The surface this nanobody covers on the ribosomal processing cysteine protease Prp combines a helix face with neighbouring strands and loops. Aliphatic and aromatic side chains make up much of it, with several acidic residues and a lysine among them.

Target sequence: MIYVLVAPDRIRVSGHANTAPKGSDIVCAAVSALTLTLIRGLKEIAGMLLYESVESGNICIEWQTVNDTGKALIDTWFLGICGVAENCPCINFIDE

Starting nanobody: AVQLQASGGGFVQPGGSLRLSCAASGFTFSGYRRGWFRQAPGKEREFVSAIGWTRSFIYYADSVKGRFTISRDNSKNTVYLQMNSLRAEDTATYYCAASQLLFTVEAGEFDYWGQGTQVTVSS

Here is the predicted structure of the unmutated complex.
């Protein structure tokens, strides 16, 4: 299972999809690529300060201030995550 | 196909309360952002409230803060709008809507709309 937490000031993506045992998991690869791209966009395009922890199976980012460009990037990331979730019941959205 | 059904409108005196419901069907994912909008005769549709997947994504128009409360029941794919301390200016047709966006509250960013339910606040 992949767990996605979204809050006004942070995002956490953790866990693994059980579509394959490891390493070759297409769902995990898609979610990781979207999330890592988001992190780069928030820093390099939106110019946001992030507090981040990026480990295998656990990505956390936090921010104090989000600007309009950051909001659009997060919305775009969320559209991508929801698209993956529509085709895989292995993604779960969780509360704080 | 996604369908949204708003209900719970009616006539109420000033200071009274109503609870609106918006049931959804056709979603493969129940966590999409849901919103309430309203339109009085002769006026443009205006934002009232929105709720995302979690409580962390709850928004209110300034005109309704402290009086209206949005909530959701994901097991029923239903959102609610509890409207307290109603005023004459709250009289409108209320519409529920759905979007995949987290931060946008403007009407043009909601892709799915329900039929309206009438709320009339009058002495």

All structures and rankings here are computed predictions, with no binding measurements behind them. Numbering runs sequentially along each chain, not by an antibody scheme.

In the starting model, binder CDR3 residues Q100 to T104 lie along the target helix, around D75. CDR2 covers target V6, A7, P8, F93 and D95, while CDR1 reaches target E86 and F93. Each variant is made from and compared with the reference, meaning the best design so far. All edits are in the binder.

## Variant 1: S56I+F57V

In CDR2, S56 rests against target P8, and F57 covers target V6, A7 and P8. With both replaced by branched aliphatic residues, the variant ranks lower, so the starting design remains the reference. No reliable pose emerges. Valine may be too small to cover what the ring did, but the isoleucine could also be responsible.

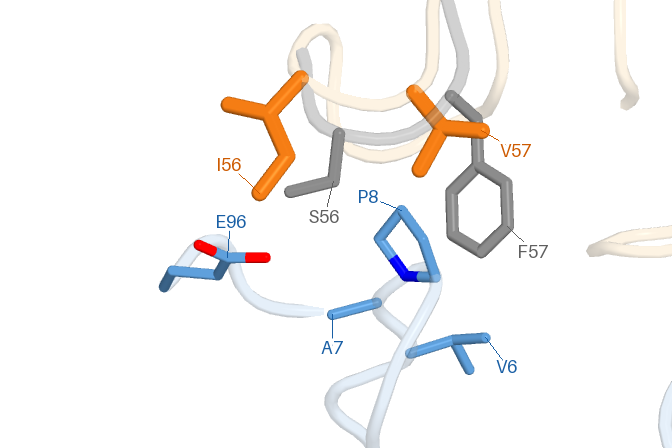
S56I+F57V laid onto the reference pose near target V6, A7, P8 and E96, with old side chains gray, new ones orange and target residues blue. These views use one predicted model apiece and draw its polar contacts as dashes; the description keeps to bonds found in a majority of the models.

## Variant 2: G31R+S56G

G31 in CDR1 has no consistent target contact, and S56 meets target P8. This pair ranks higher and becomes the reference.

R31 now lies against target F93, while G56 only grazes P8. Binder F29 loses its contact with F93, and binder T104 its hydrogen bond to target D75. Arginine's long chain and flat guanidinium group suit an aromatic surface, which may explain the gain, although glycine could also help the CDR2 turn.

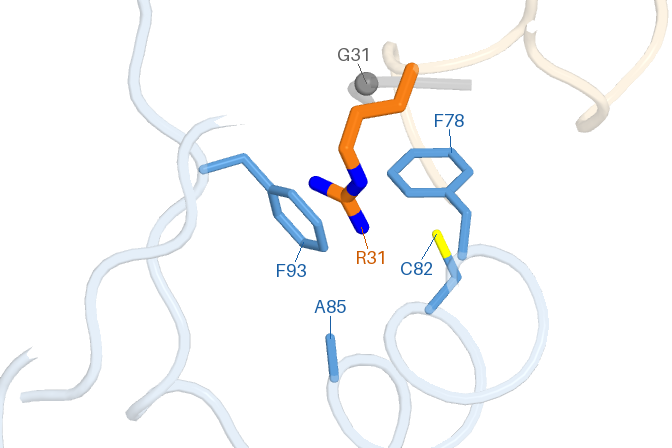
G31R beside target F78, C82, A85 and F93.

## Variant 3: R55G+L101D

R55 in CDR2 brushes target D95 and E96, and L101 in CDR3 sits against target D75 and L79. The variant ranks far lower and cannot be placed with confidence. A likely cause is that aspartate removes hydrophobic contact with L79 and brings a negative charge close to D75. Losing arginine near two acidic residues may add to the cost.

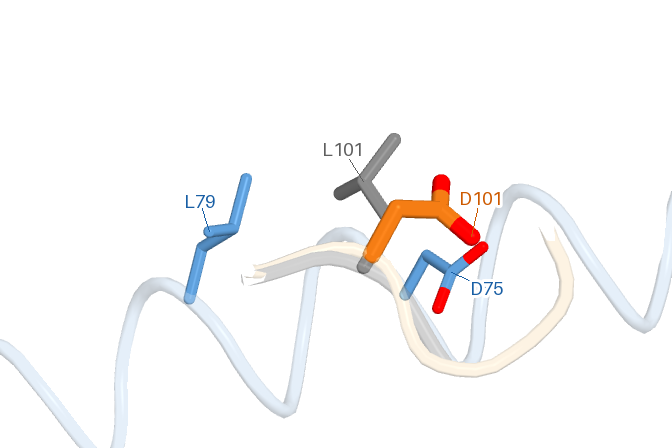
L101D laid onto the reference pose, with target D75 and L79.

## Variant 4: T54N+V105T

Binder T54 touches target D95, whereas V105 has no steady partner on the target. The ranking is essentially unchanged, and neither edit is kept. N54 hydrogen-bonds to the backbone of target V6, and binder W53 also reaches V6. These gains may simply offset the lost D95 contact.

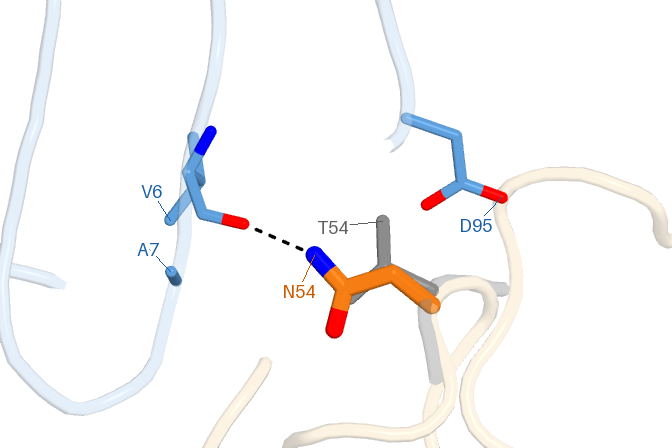
T54N with target V6, A7 and D95.

## Variant 5: F57M+L102I

F57 spans target V6, A7 and P8, while L102 contacts target F78 and hydrogen-bonds through its backbone to target D75. Together the edits rank far lower, leaving no dependable pose. Both replacements are still hydrophobic, so shape probably matters: methionine lacks the flat ring, and isoleucine branches closer to the backbone. Their effects cannot be separated.

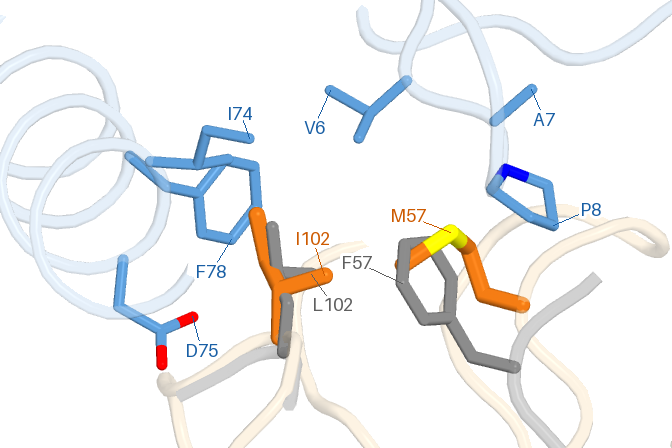
F57M+L102I among target V6, A7, P8, I74, D75 and F78.

## Variant 6: R31Y+G56N

R31 leans on target F93, and G56 skims target P8. The result ranks lower than the reference. Yet Y31 touches target C82 as well as F93, N56 meets target A7, and binder W53 gains target V6. The contacts do not explain the drop.

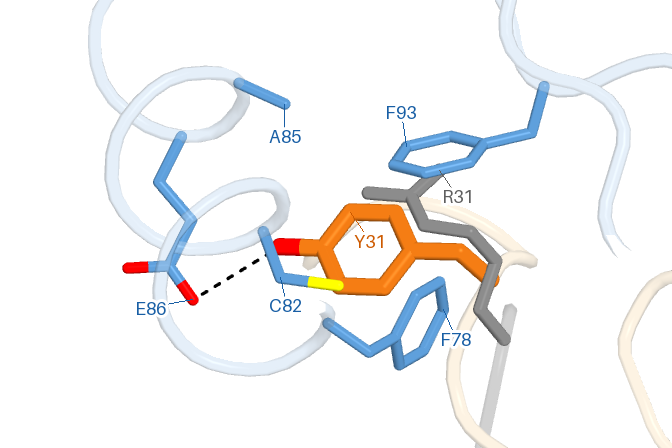
R31Y near target F78, C82, A85, E86 and F93.

## Variant 7: W53F+E109K

W53 in CDR2 lies against target F78 and F93, while E109 in CDR3 makes no lasting contact. This variant ranks higher, and both edits carry forward.

F53 keeps both aromatic partners and adds target V6, although the backbone hydrogen bond from binder F103 to target D75 is lost. The smaller ring may fit this hydrophobic patch more comfortably. K109 also has no steady contact, but the charge reversal could favour approach to an acidic surface, so neither edit gets sole credit.

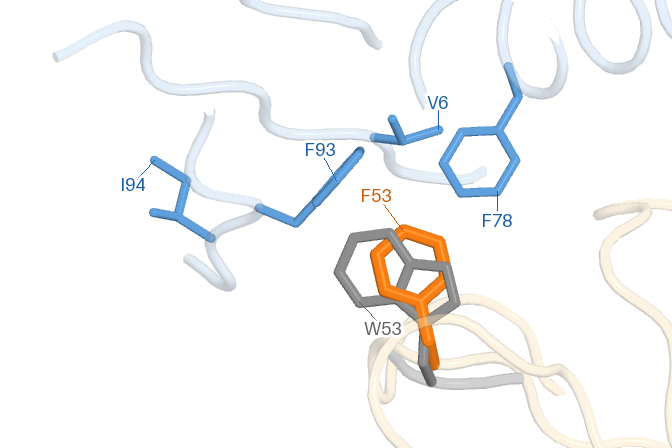
W53F with target V6, F78, F93 and I94.

## Variant 8: R33S+Q100R

R33 in CDR1 does not consistently touch the target, and Q100 in CDR3 rests on target L79. The pair ranks higher, giving a new reference.

S33 likewise has no steady partner, and R100 keeps the L79 contact. The gains appear further along CDR3: binder L102 reaches target V6, and binder F103 recovers both its packing and its backbone hydrogen bond with target D75. Either edit may help the loop settle against the helix.

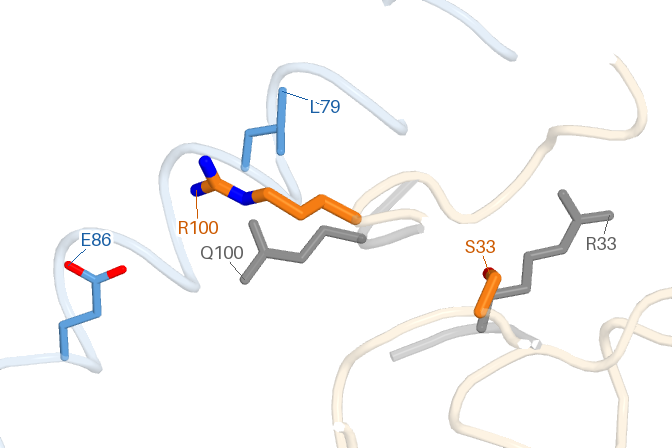
R33S+Q100R with target L79 and E86.

## Variant 9: G56N+L102E

G56 makes only glancing contact with target P8. L102 lies against target V6 and F78, with its backbone bonded to target D75. The variant ranks far lower, and its placement is uncertain. Burying a carboxylate between valine and phenylalanine is probably costly, though G56N also appears in the lower-ranking variant 6 and may contribute.

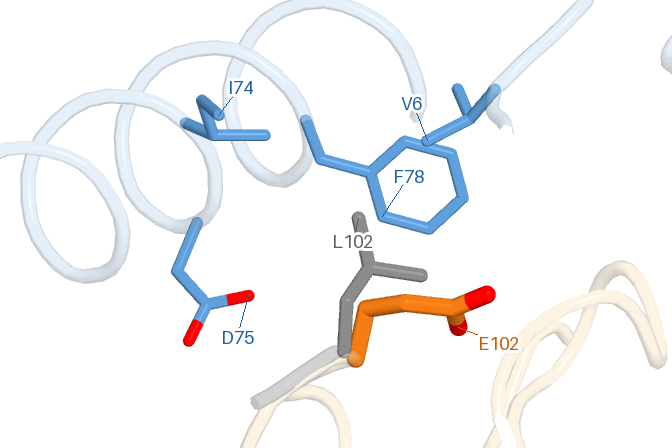
L102E among target V6, I74, D75 and F78.

## Variant 10: R31T+L101G

These edits shorten R31, which contacts target F93, and remove the side chain of L101, which contacts target D75 and L79. The design ranks far lower.

T31 touches target C82 instead of F93, G101 scarcely reaches D75, and binder F103 loses its packing against D75. This suggests that L101 both covers the helix and helps position its neighbours, though the loss of R31 may matter too.

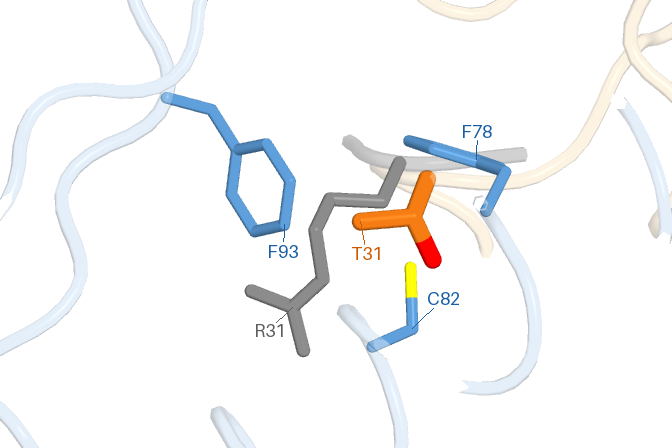
R31T beside target F78, C82 and F93.

## Variant 11: R31G+L102F

R31, next to target F93, returns to glycine, and L102, on target V6 and F78, becomes aromatic. A far lower rank follows.

G31 only brushes target F78 and F93. F102 retains V6 and the backbone bond to target D75 but loses F78. A rigid ring may fit this space less well than leucine, with the weakened F93 contact as a second possible cause.

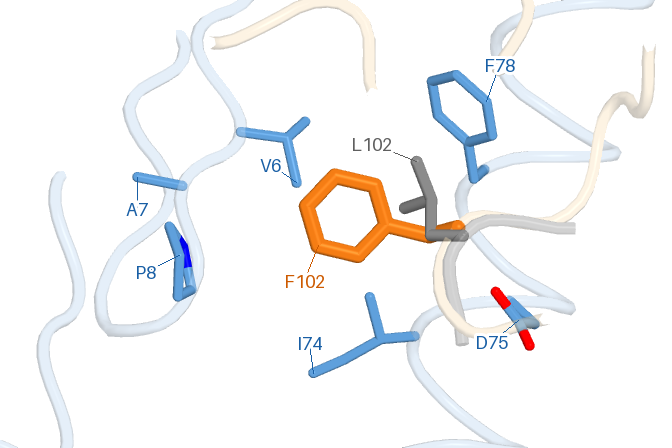
L102F with target V6, A7, P8, I74, D75 and F78.

## Variant 12: R31F+L101H

Rings replace R31, which meets target F93, and L101, which bridges target D75 and L79. This combination ranks far lower.

F31 spreads over target F78, C82, E86 and F93, and binder R55 gains a backbone hydrogen bond to target D95. H101, however, keeps only D75. The more polar histidine's failure to cover L79 may outweigh the added contacts.

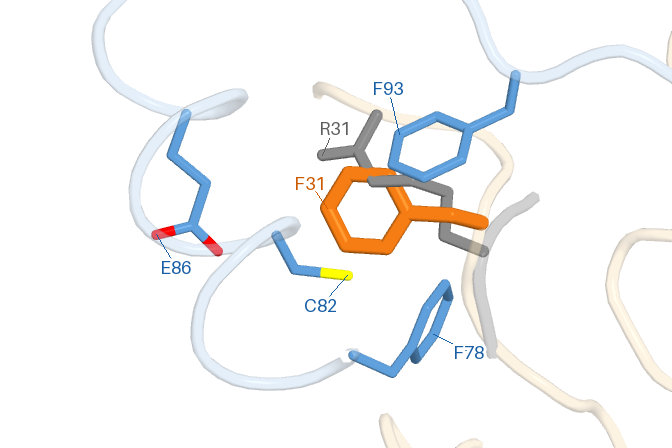
R31F with target F78, C82, E86 and F93.

## Variant 13: G56V+L101M

G56 lightly touches target P8, and L101 covers target D75 and L79. With both changed, the design ranks far below the reference.

V56 contacts target A7 and P8, and binder R100 forms a salt bridge with target E86, but M101 holds only D75. Loss of L79 is again a plausible cause, even with a hydrophobic replacement. Valine may also strain a turn that glycine accommodates.

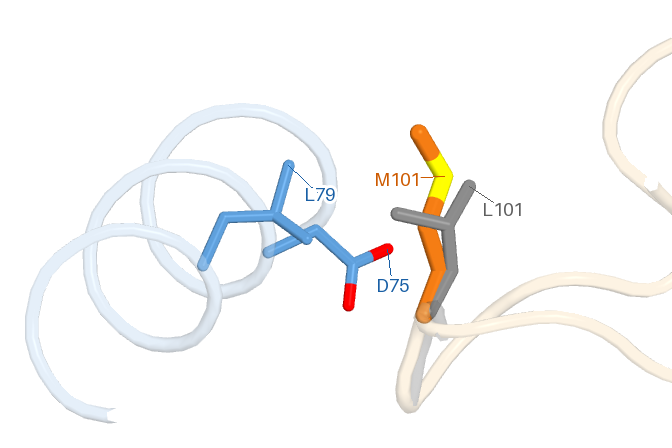
L101M beside target D75 and L79.

## Variant 14: R31Y+L102Y

Tyrosine replaces both R31, on target F93, and L102, on target V6 and F78. The variant ranks far lower.

Y31 touches target C82, A85 and F93. Y102 preserves leucine's contacts and adds a hydrogen bond to the V6 backbone. Binder F29 gains target C82 and E86, and binder R55 gains a backbone bond to target D95. Elsewhere in CDR2, though, F53 loses target F78, T54 loses D95 and F57 loses V6. The bulkier rings may be displacing that loop.

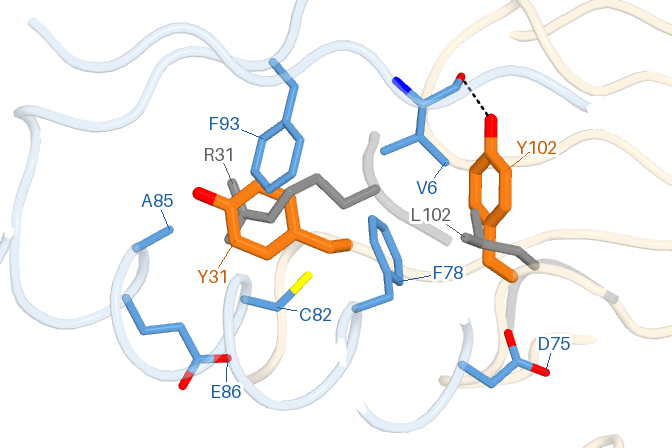
R31Y+L102Y among target V6, D75, F78, C82, A85, E86 and F93.

## Variant 15: R31K+F103L

R31 contacts target F93, while F103 lies across target K71, I74 and D75 and bonds to D75 through its backbone. These substitutions rank far lower. K31 preserves the positive charge and the F93 contact, whereas L103 has no stable contact at all. That points to the missing ring as the likelier cause.

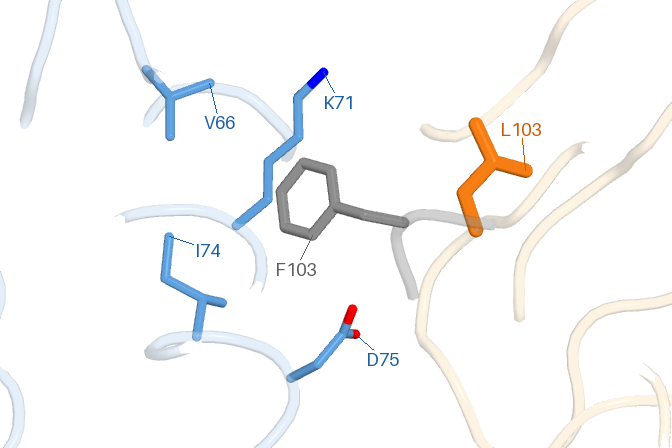
F103L near target V66, K71, I74 and D75.

## Variant 16: R31A+F103A

Alanine trims R31, the partner of target F93, and F103, the partner of target K71, I74 and D75. The ranking is far lower.

A31 just grazes target F78 and C82, and A103 holds no steady contact. Binder F29 gains C82, but binder L101 loses target L79. The F103 ring may therefore help seat the rest of CDR3, although its effect is not isolated here.

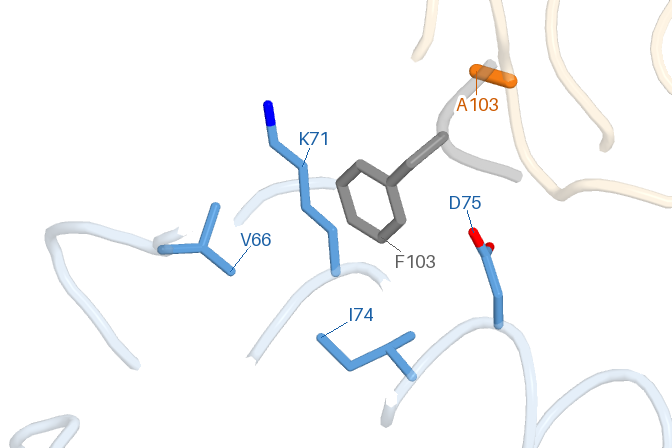
F103A near target V66, K71, I74 and D75.

## The design and its target

The best design is variant 8, carrying G31R+R33S+W53F+S56G+Q100R+E109K. It ranks far higher than the start, and its interface is predicted with moderate confidence.

Final nanobody: AVQLQASGGGFVQPGGSLRLSCAASGFTFSRYSRGWFRQAPGKEREFVSAIGFTRGFIYYADSVKGRFTISRDNSKNTVYLQMNSLRAEDTATYYCAASRLLFTVEAGKFDYWGQGTQVTVSS

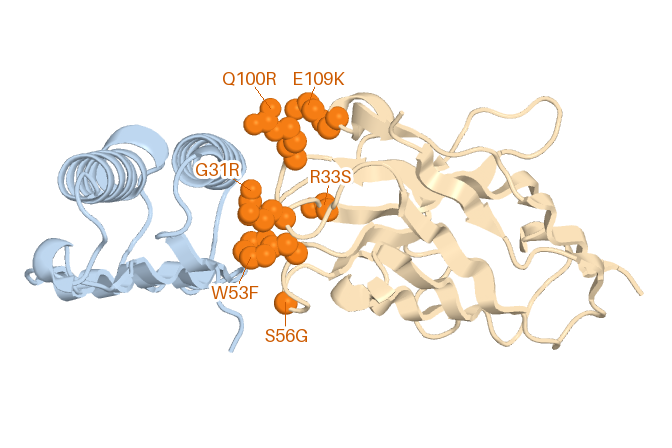
The whole final complex, with the target pale blue, the binder pale orange and side chains that differ from the start as orange spheres.

The predictions favour a closely fitted hydrophobic CDR3 segment: L101 against target D75 and L79, L102 against target V6 and F78, and F103 across target K71, I74 and D75. The backbone at binder positions 102 and 103 supplies hydrogen bonds to D75. In CDR2, the favoured residues are phenylalanine at 53 for target V6, F78 and F93, phenylalanine at 57 for target V6 to P8, and glycine at 56. Position 54 appears to accept threonine or asparagine. Binder arginines at 31 and 100 flank this core, resting on target F93 and L79 respectively.

Because the edits come in pairs, these individual preferences remain inferences. On that basis, the predictions argue against acidic residues at 101 or 102, against reshaping either leucine even conservatively, and against removing the rings at 57 or 103. Extra contacts around positions 31 and 56 do not make up for a disturbed CDR3 core in any variant tried.